# Mutating a nanobody against a DUF427 domain-containing protein

The target is a bacterial DUF427 domain-containing protein.

Target sequence: MTSSGHRITIEPADGPVRVVRDGEPVARTDRALALRETGCRVRLYLPPEDVRTDLLVPSERHTYCPFKGTASYWSLPGRPDAVWAYPDPKPEVASIAGYFCFYDEDED

Starting nanobody, numbered sequentially: EVQLVESGGGLVQPGRSLTLSCAASGFTISTYVMGWYRQAPGKQRELVAAILGGIADYADSVKGRFTISRDNAKNSIYLQMNSLRPEDTALYYCAAFDFDRHRDYWGQGTQVTVSS

Structure prediction before any mutation:
């Protein structure tokens, strides 16, 4: 029996992605990556050049996943730790290095 | 609700061993990234070991000396620490990470002091 049923795939998203929070445009990109992971909702990772990084405030929060590596977090106005990225991800997910992922609006 | 309770810390001489335990309640550990972190005085908290499924990762400084393990029946994780060194002195925390929701939970820590 293999020790892993855990699967991650990364593909281009099915079209342009816009992120708007509290009426404020935060990101717009044609180059988002869709990450699909066993047991997880699909997550969209956006290249940093297409994100308004002037709105992002770095957090001290970090989390670790054996399959993706260490995530770093940023806050948006009024939304603590609402954005994460893997600046130095595991090799298997290297394509999302430095890409920002936002919590969906319907999450907490 | 979600709780993580560490135990097993203490004062030990260099070269000796300790086992830390972390009992979890309010969730099932098999669906979370479970891990041990440590923070020495004046230093940032650092990952020691993490486990998800059958995969365990270790900080380079502890590889070959420390082993993380999981007991799903007891909903607990452990850290076996062998060949302890003074630089292993730290407050050791158990943590759980929900890698779908990007939420983490932390214990209050257990002190390990390695000194002659």
């Amino acid at each position: 029996m293999t020790s892993s049923g855990h699967r991650i795939t990364i593909e281009p998203a099915d079209g342009p992605v816009r992120v708007v929070r509290d009426g404020e445009p935060v990101a717009r990109t044609d180059r988002a990556l869709a990450l699909r992971e066993t047991g997880c909702r699909v997550r969209l990772y956006l290249p940093p050049e297409d994100v308004r990084t002037d709105l992002l405030v770095p957090s001290e929060r970090h989390t670790y996943c054996p399959f993706k590596g260490t995530a770093s977090y940023w806050s948006l106005p009024g939304r603590p730790d609402a954005v994460w990225a893997y600046p130095d991800p595991k090799p298997e997910v290297a394509s999302i290095a430095g890409y920002f992922c936002f919590y969906d609006e319907d999450e907490d | 609700e979600v709780q993580l309770v560490e135990s097993g810390g203490g004062l030990v001489q260099p070269g000796r061993s300790l086992t830390l335990s972390c009992a979890a309640s309010g969730f099932t550990i098999s669906t979370y990234v479970m891990g041990w972190y440590r923070q020495a005085p004046g230093k940032q908290r650092e990952l020691v070991a993490a486990i998800l499924g059958g995969i365990a990762d270790y900080a380079d400084s502890v590889k070959g000396r420390f082993t993380i393990s999981r007991d799903n029946a007891k909903n607990s994780i452990y850290l076996q620490m062998n060949s302890l060194r003074p630089e292993d002195t730290a407050l050791y925390y158990c943590a759980a990470f929900d890698f779908d929701r990007h939420r983490d939970y932390w214990g209050q820590g257990t002190q390990v002091t390695v000194s002659s």

Every structure and binding outcome here comes from prediction, not measurement.

## Round 1: H to Q at position 102

The variant's predicted interaction gains strength over the starting design, making it the incumbent. In CDR3, Q102 keeps the histidine's hydrogen bonds to target R61 and Y73 and its packing on W84, but gives up target Y86 and Y103. Elsewhere, binder L52 reaches target H6. Glutamine may fit this aromatic patch more comfortably, though the contacts do not clearly explain the gain.

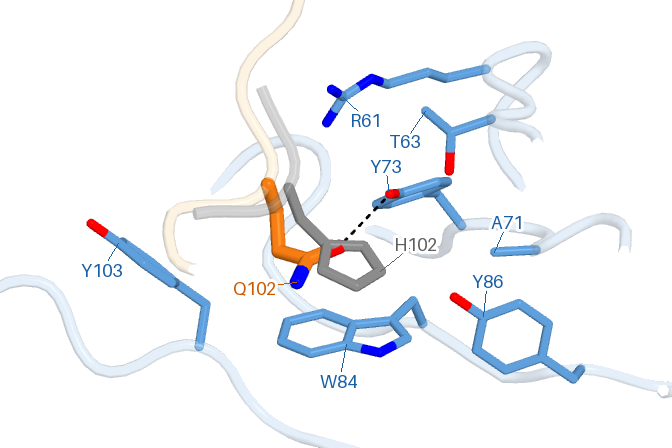
H (gray) to Q (orange) at position 102, with target residues including R61, Y73 and W84 in blue. These views use one predicted model apiece and draw its polar contacts as dashes; a bond that most other predictions lack is treated as absent in the text.

## Round 2: D to Q at position 100, R to D at 101, Q to V at 102

These mutations are predicted to be strongly destabilizing for binding, and no reliable pose emerges. In the incumbent, D100 forms a salt bridge with target R41, and Q102 hydrogen-bonds to target Y73. Removing both interactions plausibly unseats CDR3.

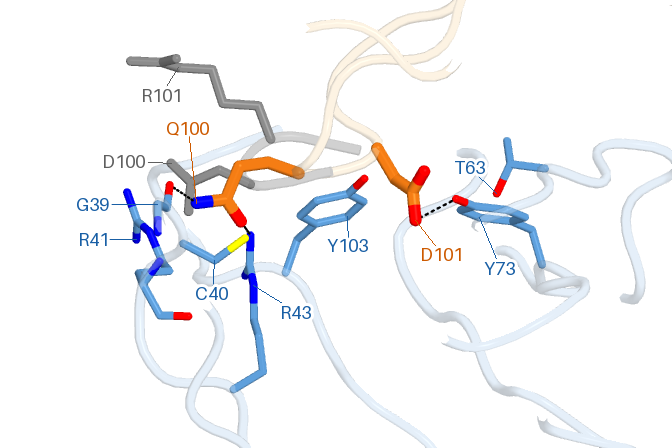
D to Q at position 100 and R to D at 101, near target R41 and R43.

## Round 3: V to Q at position 33, I to V at 55, D to F at 57

The expected effect is much weaker binding, with no dependable placement of the nanobody. The original residues cover target Y64 through F67. Glutamine puts a polar group against target C65 and P66, while phenylalanine cannot reproduce the aspartate's bonds to target Y64 and K90. Either could contribute.

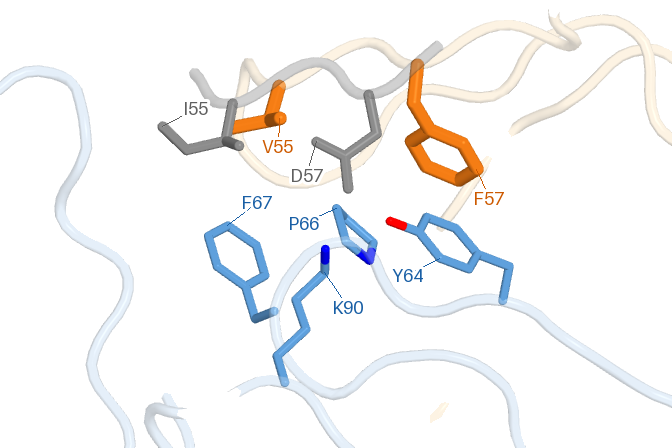
D to F at position 57 and I to V at 55, near target Y64, F67 and K90.

## Round 4: G to D at position 53, I to V at 55, R to E at 103

The prediction calls this variant better, and all three mutations carry forward. In CDR2, G53 only grazes target F67, whereas D53 packs against target H6 and F67 and hydrogen-bonds to H6 and, through its backbone, S4. V55 still meets target F67, and position 103 remains peripheral. The added contacts may help, but no mutation is isolated.

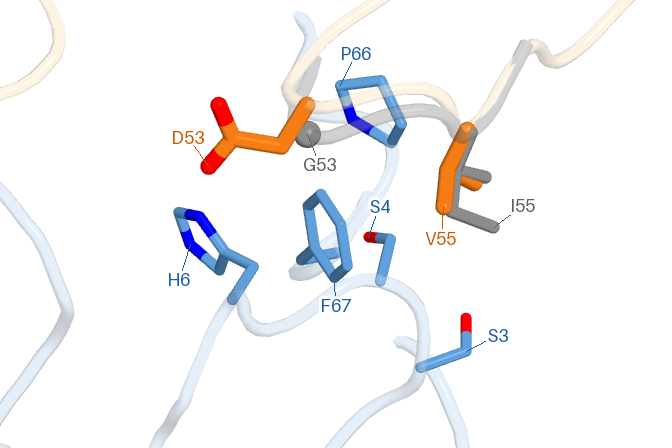
G to D at position 53 and I to V at 55, beside target S4, H6 and F67.

## Round 5: D to R at position 53, F to L at 97, R to Q at 101

The binder's modelled hold becomes much looser. R53 retains target H6 but loses S4 and F67. L97 still rests on target T63, and position 101 makes only glancing contact either way. These modest shifts do not readily explain so large a drop.

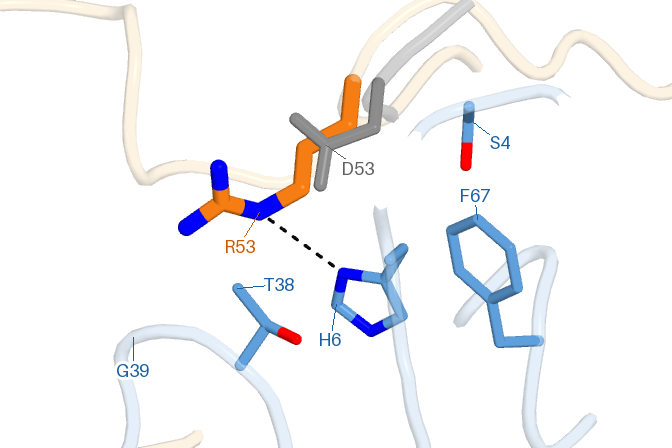
D to R at position 53, near target S4, H6 and F67.

## Round 6: F to L at position 97, F to L at 99, D to Q at 104

The computed interaction gains strength, and this variant becomes the incumbent. L97 keeps target T63, while L99 trades target H6, E37 and C40 for C65. Q104 exchanges a salt bridge with target R61 for packing on T63. Binder D100 adds a backbone hydrogen bond to target R41, and binder D53 now bonds to the backbone of target H6. The smaller leucines may let CDR3 settle better, although the gain belongs to the combination.

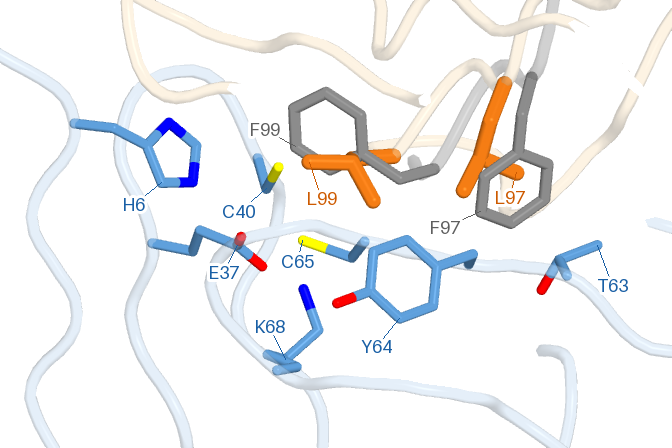
F to L at positions 99 and 97, near target C40, T63 and C65.

## Round 7: D to Y at position 53, D to M at 57, L to V at 97

The predicted verdict is strongly destabilizing. M57 lacks the aspartate's bonds to target Y64 and K90, while Y53 and V97 scarcely reach the target. The pose shifts, and target Y64 leaves binder L47 and A50 for binder Y37. Disturbing that tyrosine's seat is one plausible cause.

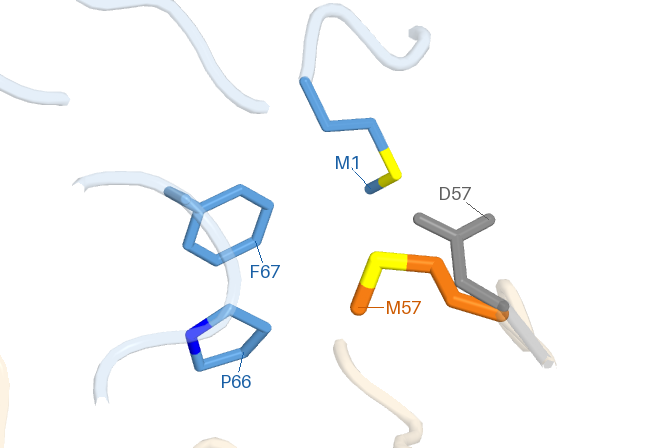
D to M at position 57, near target M1, P66 and F67, with the old binder superimposed on the new pose.

## Round 8: V to I at position 33, V to L at 55, E to D at 103

Binding is expected to weaken. I33 keeps target C65 and P66, L55 adds target P66 to F67, and D103 stays marginal. However, binder L99 leaves target C65, and binder D100 loses a backbone hydrogen bond to target R41. Even a little extra bulk may displace neighboring loops.

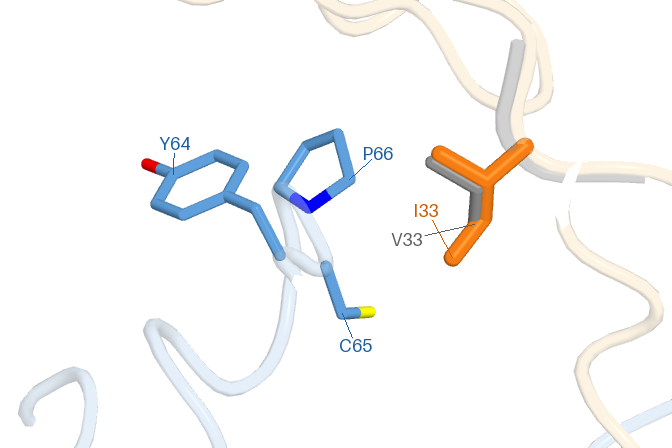
V to I at position 33, beside target Y64, C65 and P66.

## Round 9: L to Q at position 99

This mutation is predicted to be worse. Q99 stays on target C65 and gains hydrogen bonds to target E37 and K68, but binder D53 and D100 each lose a bond involving backbone. The new bonds may not repay those losses and the cost of removing an amide from water.

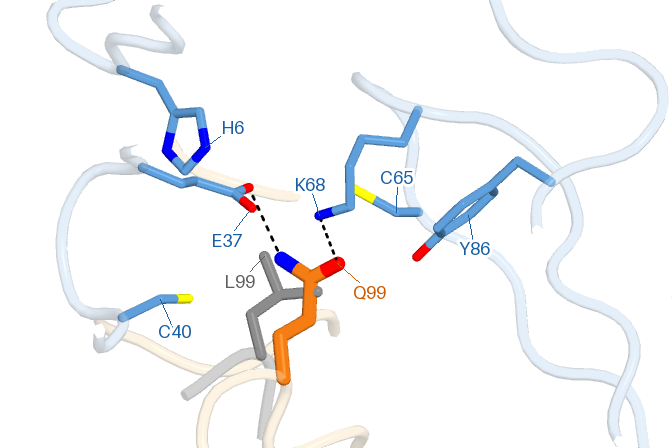
L to Q at position 99, among target E37, C65 and K68.

## Round 10: D to E at position 53, D to T at 100, R to G at 101

The computed hold is far looser, and no credible complex forms. Threonine cannot replace the salt bridge from binder D100 to target R41, glycine may make CDR3 too flexible, and glutamate lengthens the side chain beside target G5 and H6. Their effects cannot be separated.

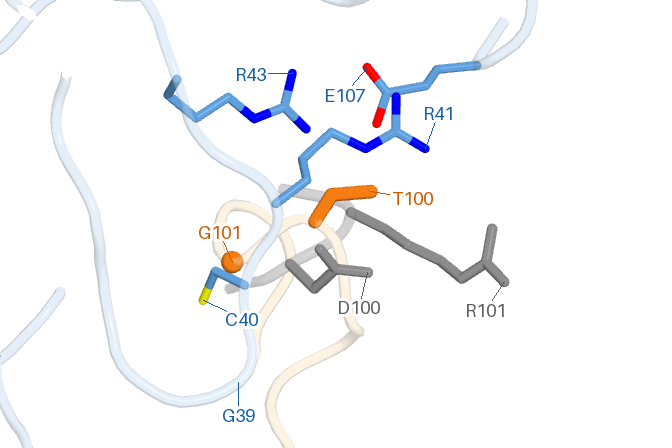
D to T at position 100 and R to G at 101, near target C40, R41 and R43.

## Round 11: D to N at position 57

The predicted interaction keeps roughly the strength of the incumbent, which stays. N57 preserves the hydrogen bond to target Y64 and packing on Y64 and P66, but loses the salt bridge to target K90. The charge therefore appears dispensable when shape and hydrogen bonding remain.

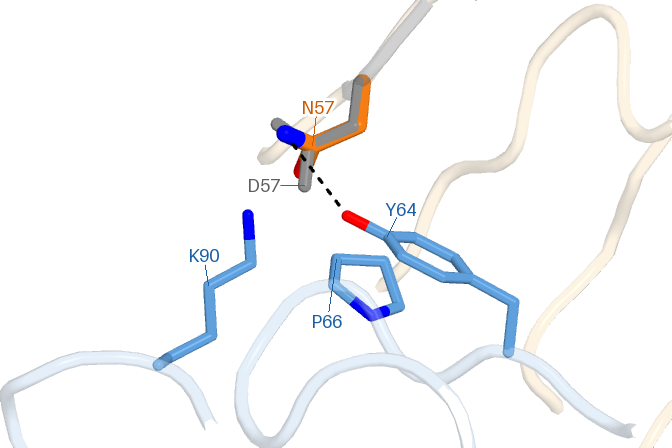
D to N at position 57, beside target Y64, P66 and K90.

## Round 12: L to W at position 52, D to Y at 100, Q to L at 102

This set is modelled as strongly destabilizing, leaving the pose unresolved. Tryptophan may crowd the space L52 occupies against target H6, P66 and F67. The other mutations remove the charge facing target R41 and the amide that bonds to target Y73.

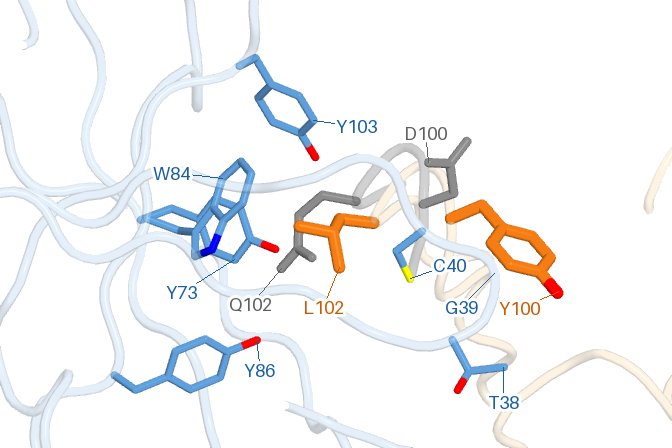
Q to L at position 102 and D to Y at 100, near target C40, Y73 and W84.

## Round 13: L to F at position 99, Q to G at 102, Q to D at 104

The expected result is far weaker binding. F99 moves from target C65 to E37, C40 and K68, and D104 regains the salt bridge with target R61. G102 keeps only a backbone bond to target Y103. Losing the glutamine's contacts with target Y73 and W84 may outweigh the additions.

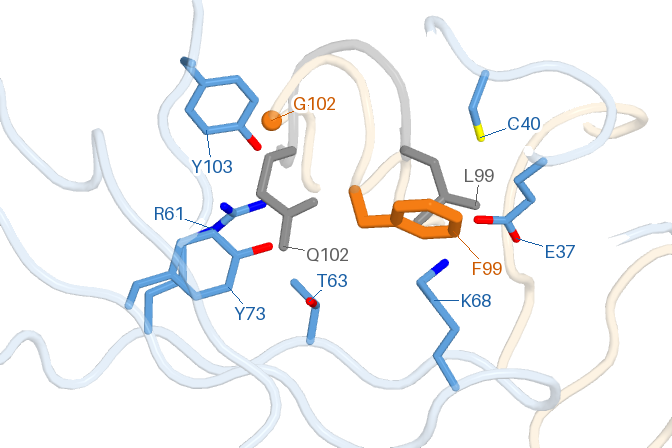
L to F at position 99 and Q to G at 102, near target E37, Y73 and Y103, with the old binder superimposed on the new pose.

## Round 14: D to Y at position 53

The prediction shows little difference, and D53 stays. Y53 packs on target H6 without the aspartate's hydrogen bond or its contact with target G5. This tolerance suggests that round 7's loss involves position 57, position 97 or the combination.

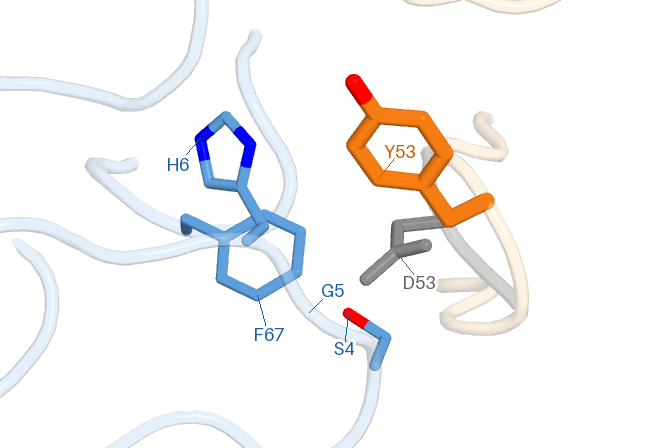
D to Y at position 53, beside target G5 and H6.

## Round 15: D to T at position 53, L to F at 99, R to S at 101

The modelled hold loosens sharply. T53 retains packing on target H6, F99 leaves target C65 for H6 and C40, and S101 gains a backbone bond to target Y103. Binder D100 and Q102 lose backbone bonds to target R41 and Y103, respectively, suggesting a less favorable CDR3 fit.

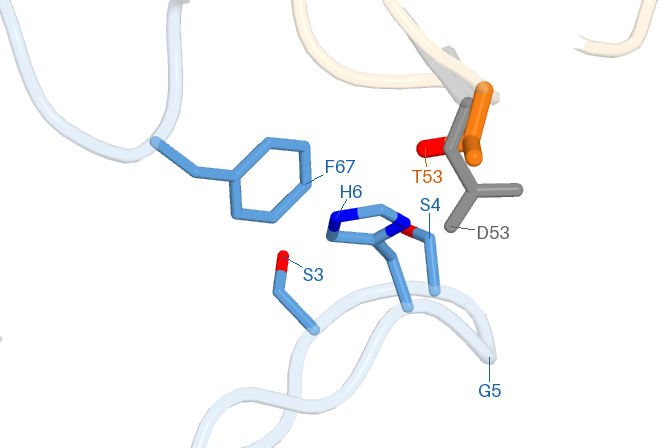
D to T at position 53, near target G5, H6 and F67.

## Round 16: V to L at position 55, L to F at 99, Q to Y at 104

The predicted interaction loses much of its strength against the incumbent. L55 adds target P66, and Y104 hydrogen-bonds to the backbone of target Y64. Yet F99 again abandons target C65, and binder D100 loses a backbone bond to target R41. The larger side chains may gain local contacts at the expense of overall fit.

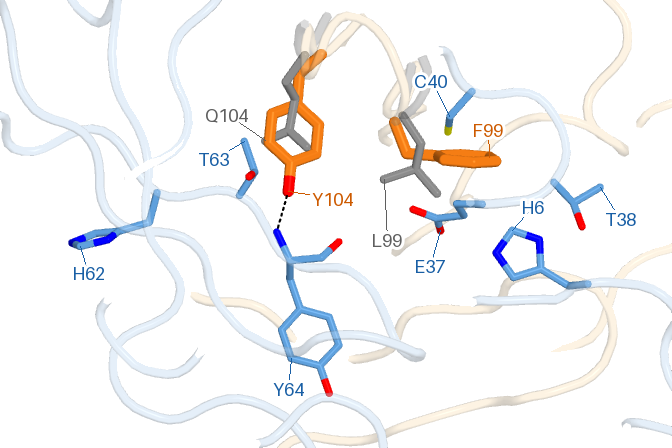
L to F at position 99 and Q to Y at 104, near target C40, T63 and Y64.

## Round 17: D to H at position 53

The mutation is computed to be about neutral for binding, so the incumbent stands. Like tyrosine, H53 keeps packing on target H6 while losing the hydrogen bond and the contact with target G5. Neither lost contact seems essential.

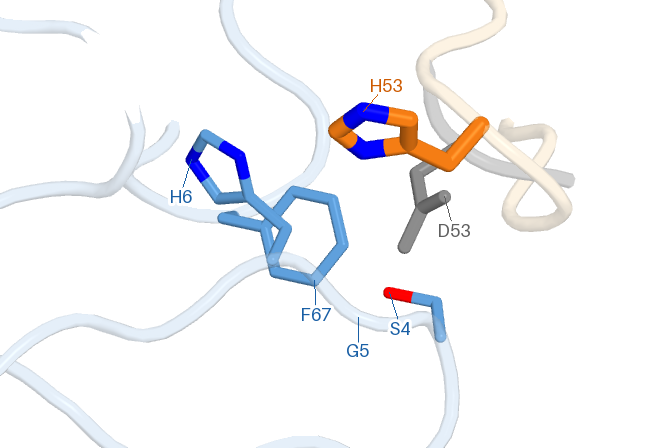
D to H at position 53, beside target G5 and H6.

## Round 18: V to W at position 33, V to L at 55, L to T at 99

Binding is predicted to become much weaker. W33 keeps target P66 but loses C65, L55 adds target S4, and T99 leaves target C65 and merely brushes C40. Binder A50 and L52 lose target Y64 and P66, respectively. Crowding at 33 and poor filling at 99 may both contribute.

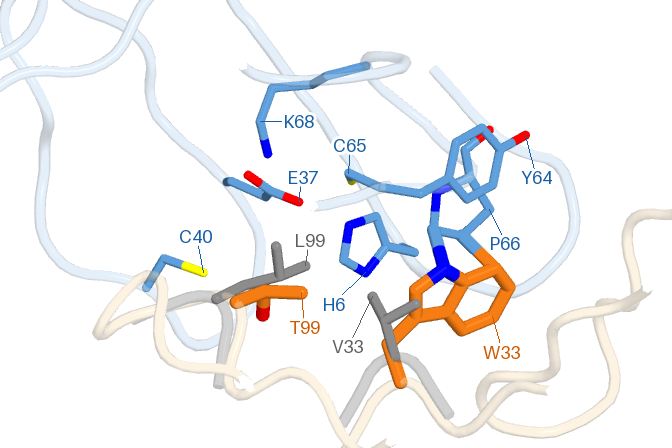
V to W at position 33 and L to T at 99, near target C40, C65 and P66.

## The mutations carried forward

The best design comes from round 6 and is predicted to bind far better than the start. It carries the new residues D53, V55, L97, L99, Q102, E103 and Q104.

Final sequence: EVQLVESGGGLVQPGRSLTLSCAASGFTISTYVMGWYRQAPGKQRELVAAILDGVADYADSVKGRFTISRDNAKNSIYLQMNSLRPEDTALYYCAALDLDRQEQYWGQGTQVTVSS

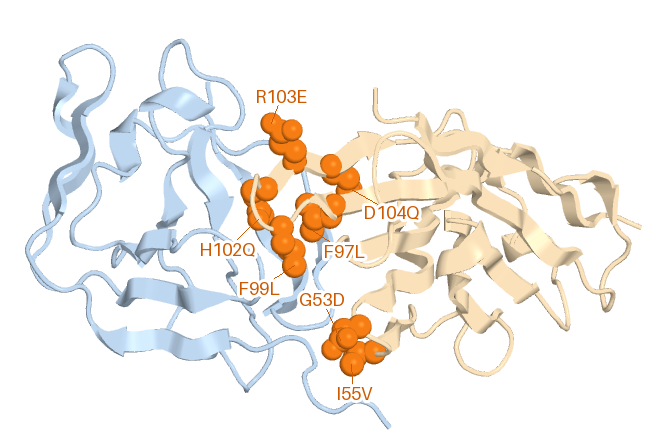
The final complex, with the target pale blue, the binder pale orange and the mutated side chains as orange spheres.

The predictions favor compact hydrophobic side chains over target T63 through F67, supplied by binder V33, L47, A50, L52, V55, L97 and L99. Leucine outperforms glutamine at 99, while the others are supported only by contacts or combined mutations.

The favored polar residues are aspartate or asparagine at 57 for target Y64, glutamine at 102 for target Y73 and W84, and probably aspartate at 100 for target R41. Position 53 accepts aspartate, tyrosine or histidine against target H6.

The predictions disfavor combinations that enlarge V33, L52 or V55, restore F99, or replace D100 or Q102. Extra hydrogen bonds or salt bridges do not appear to compensate for disturbing the fit of the loops.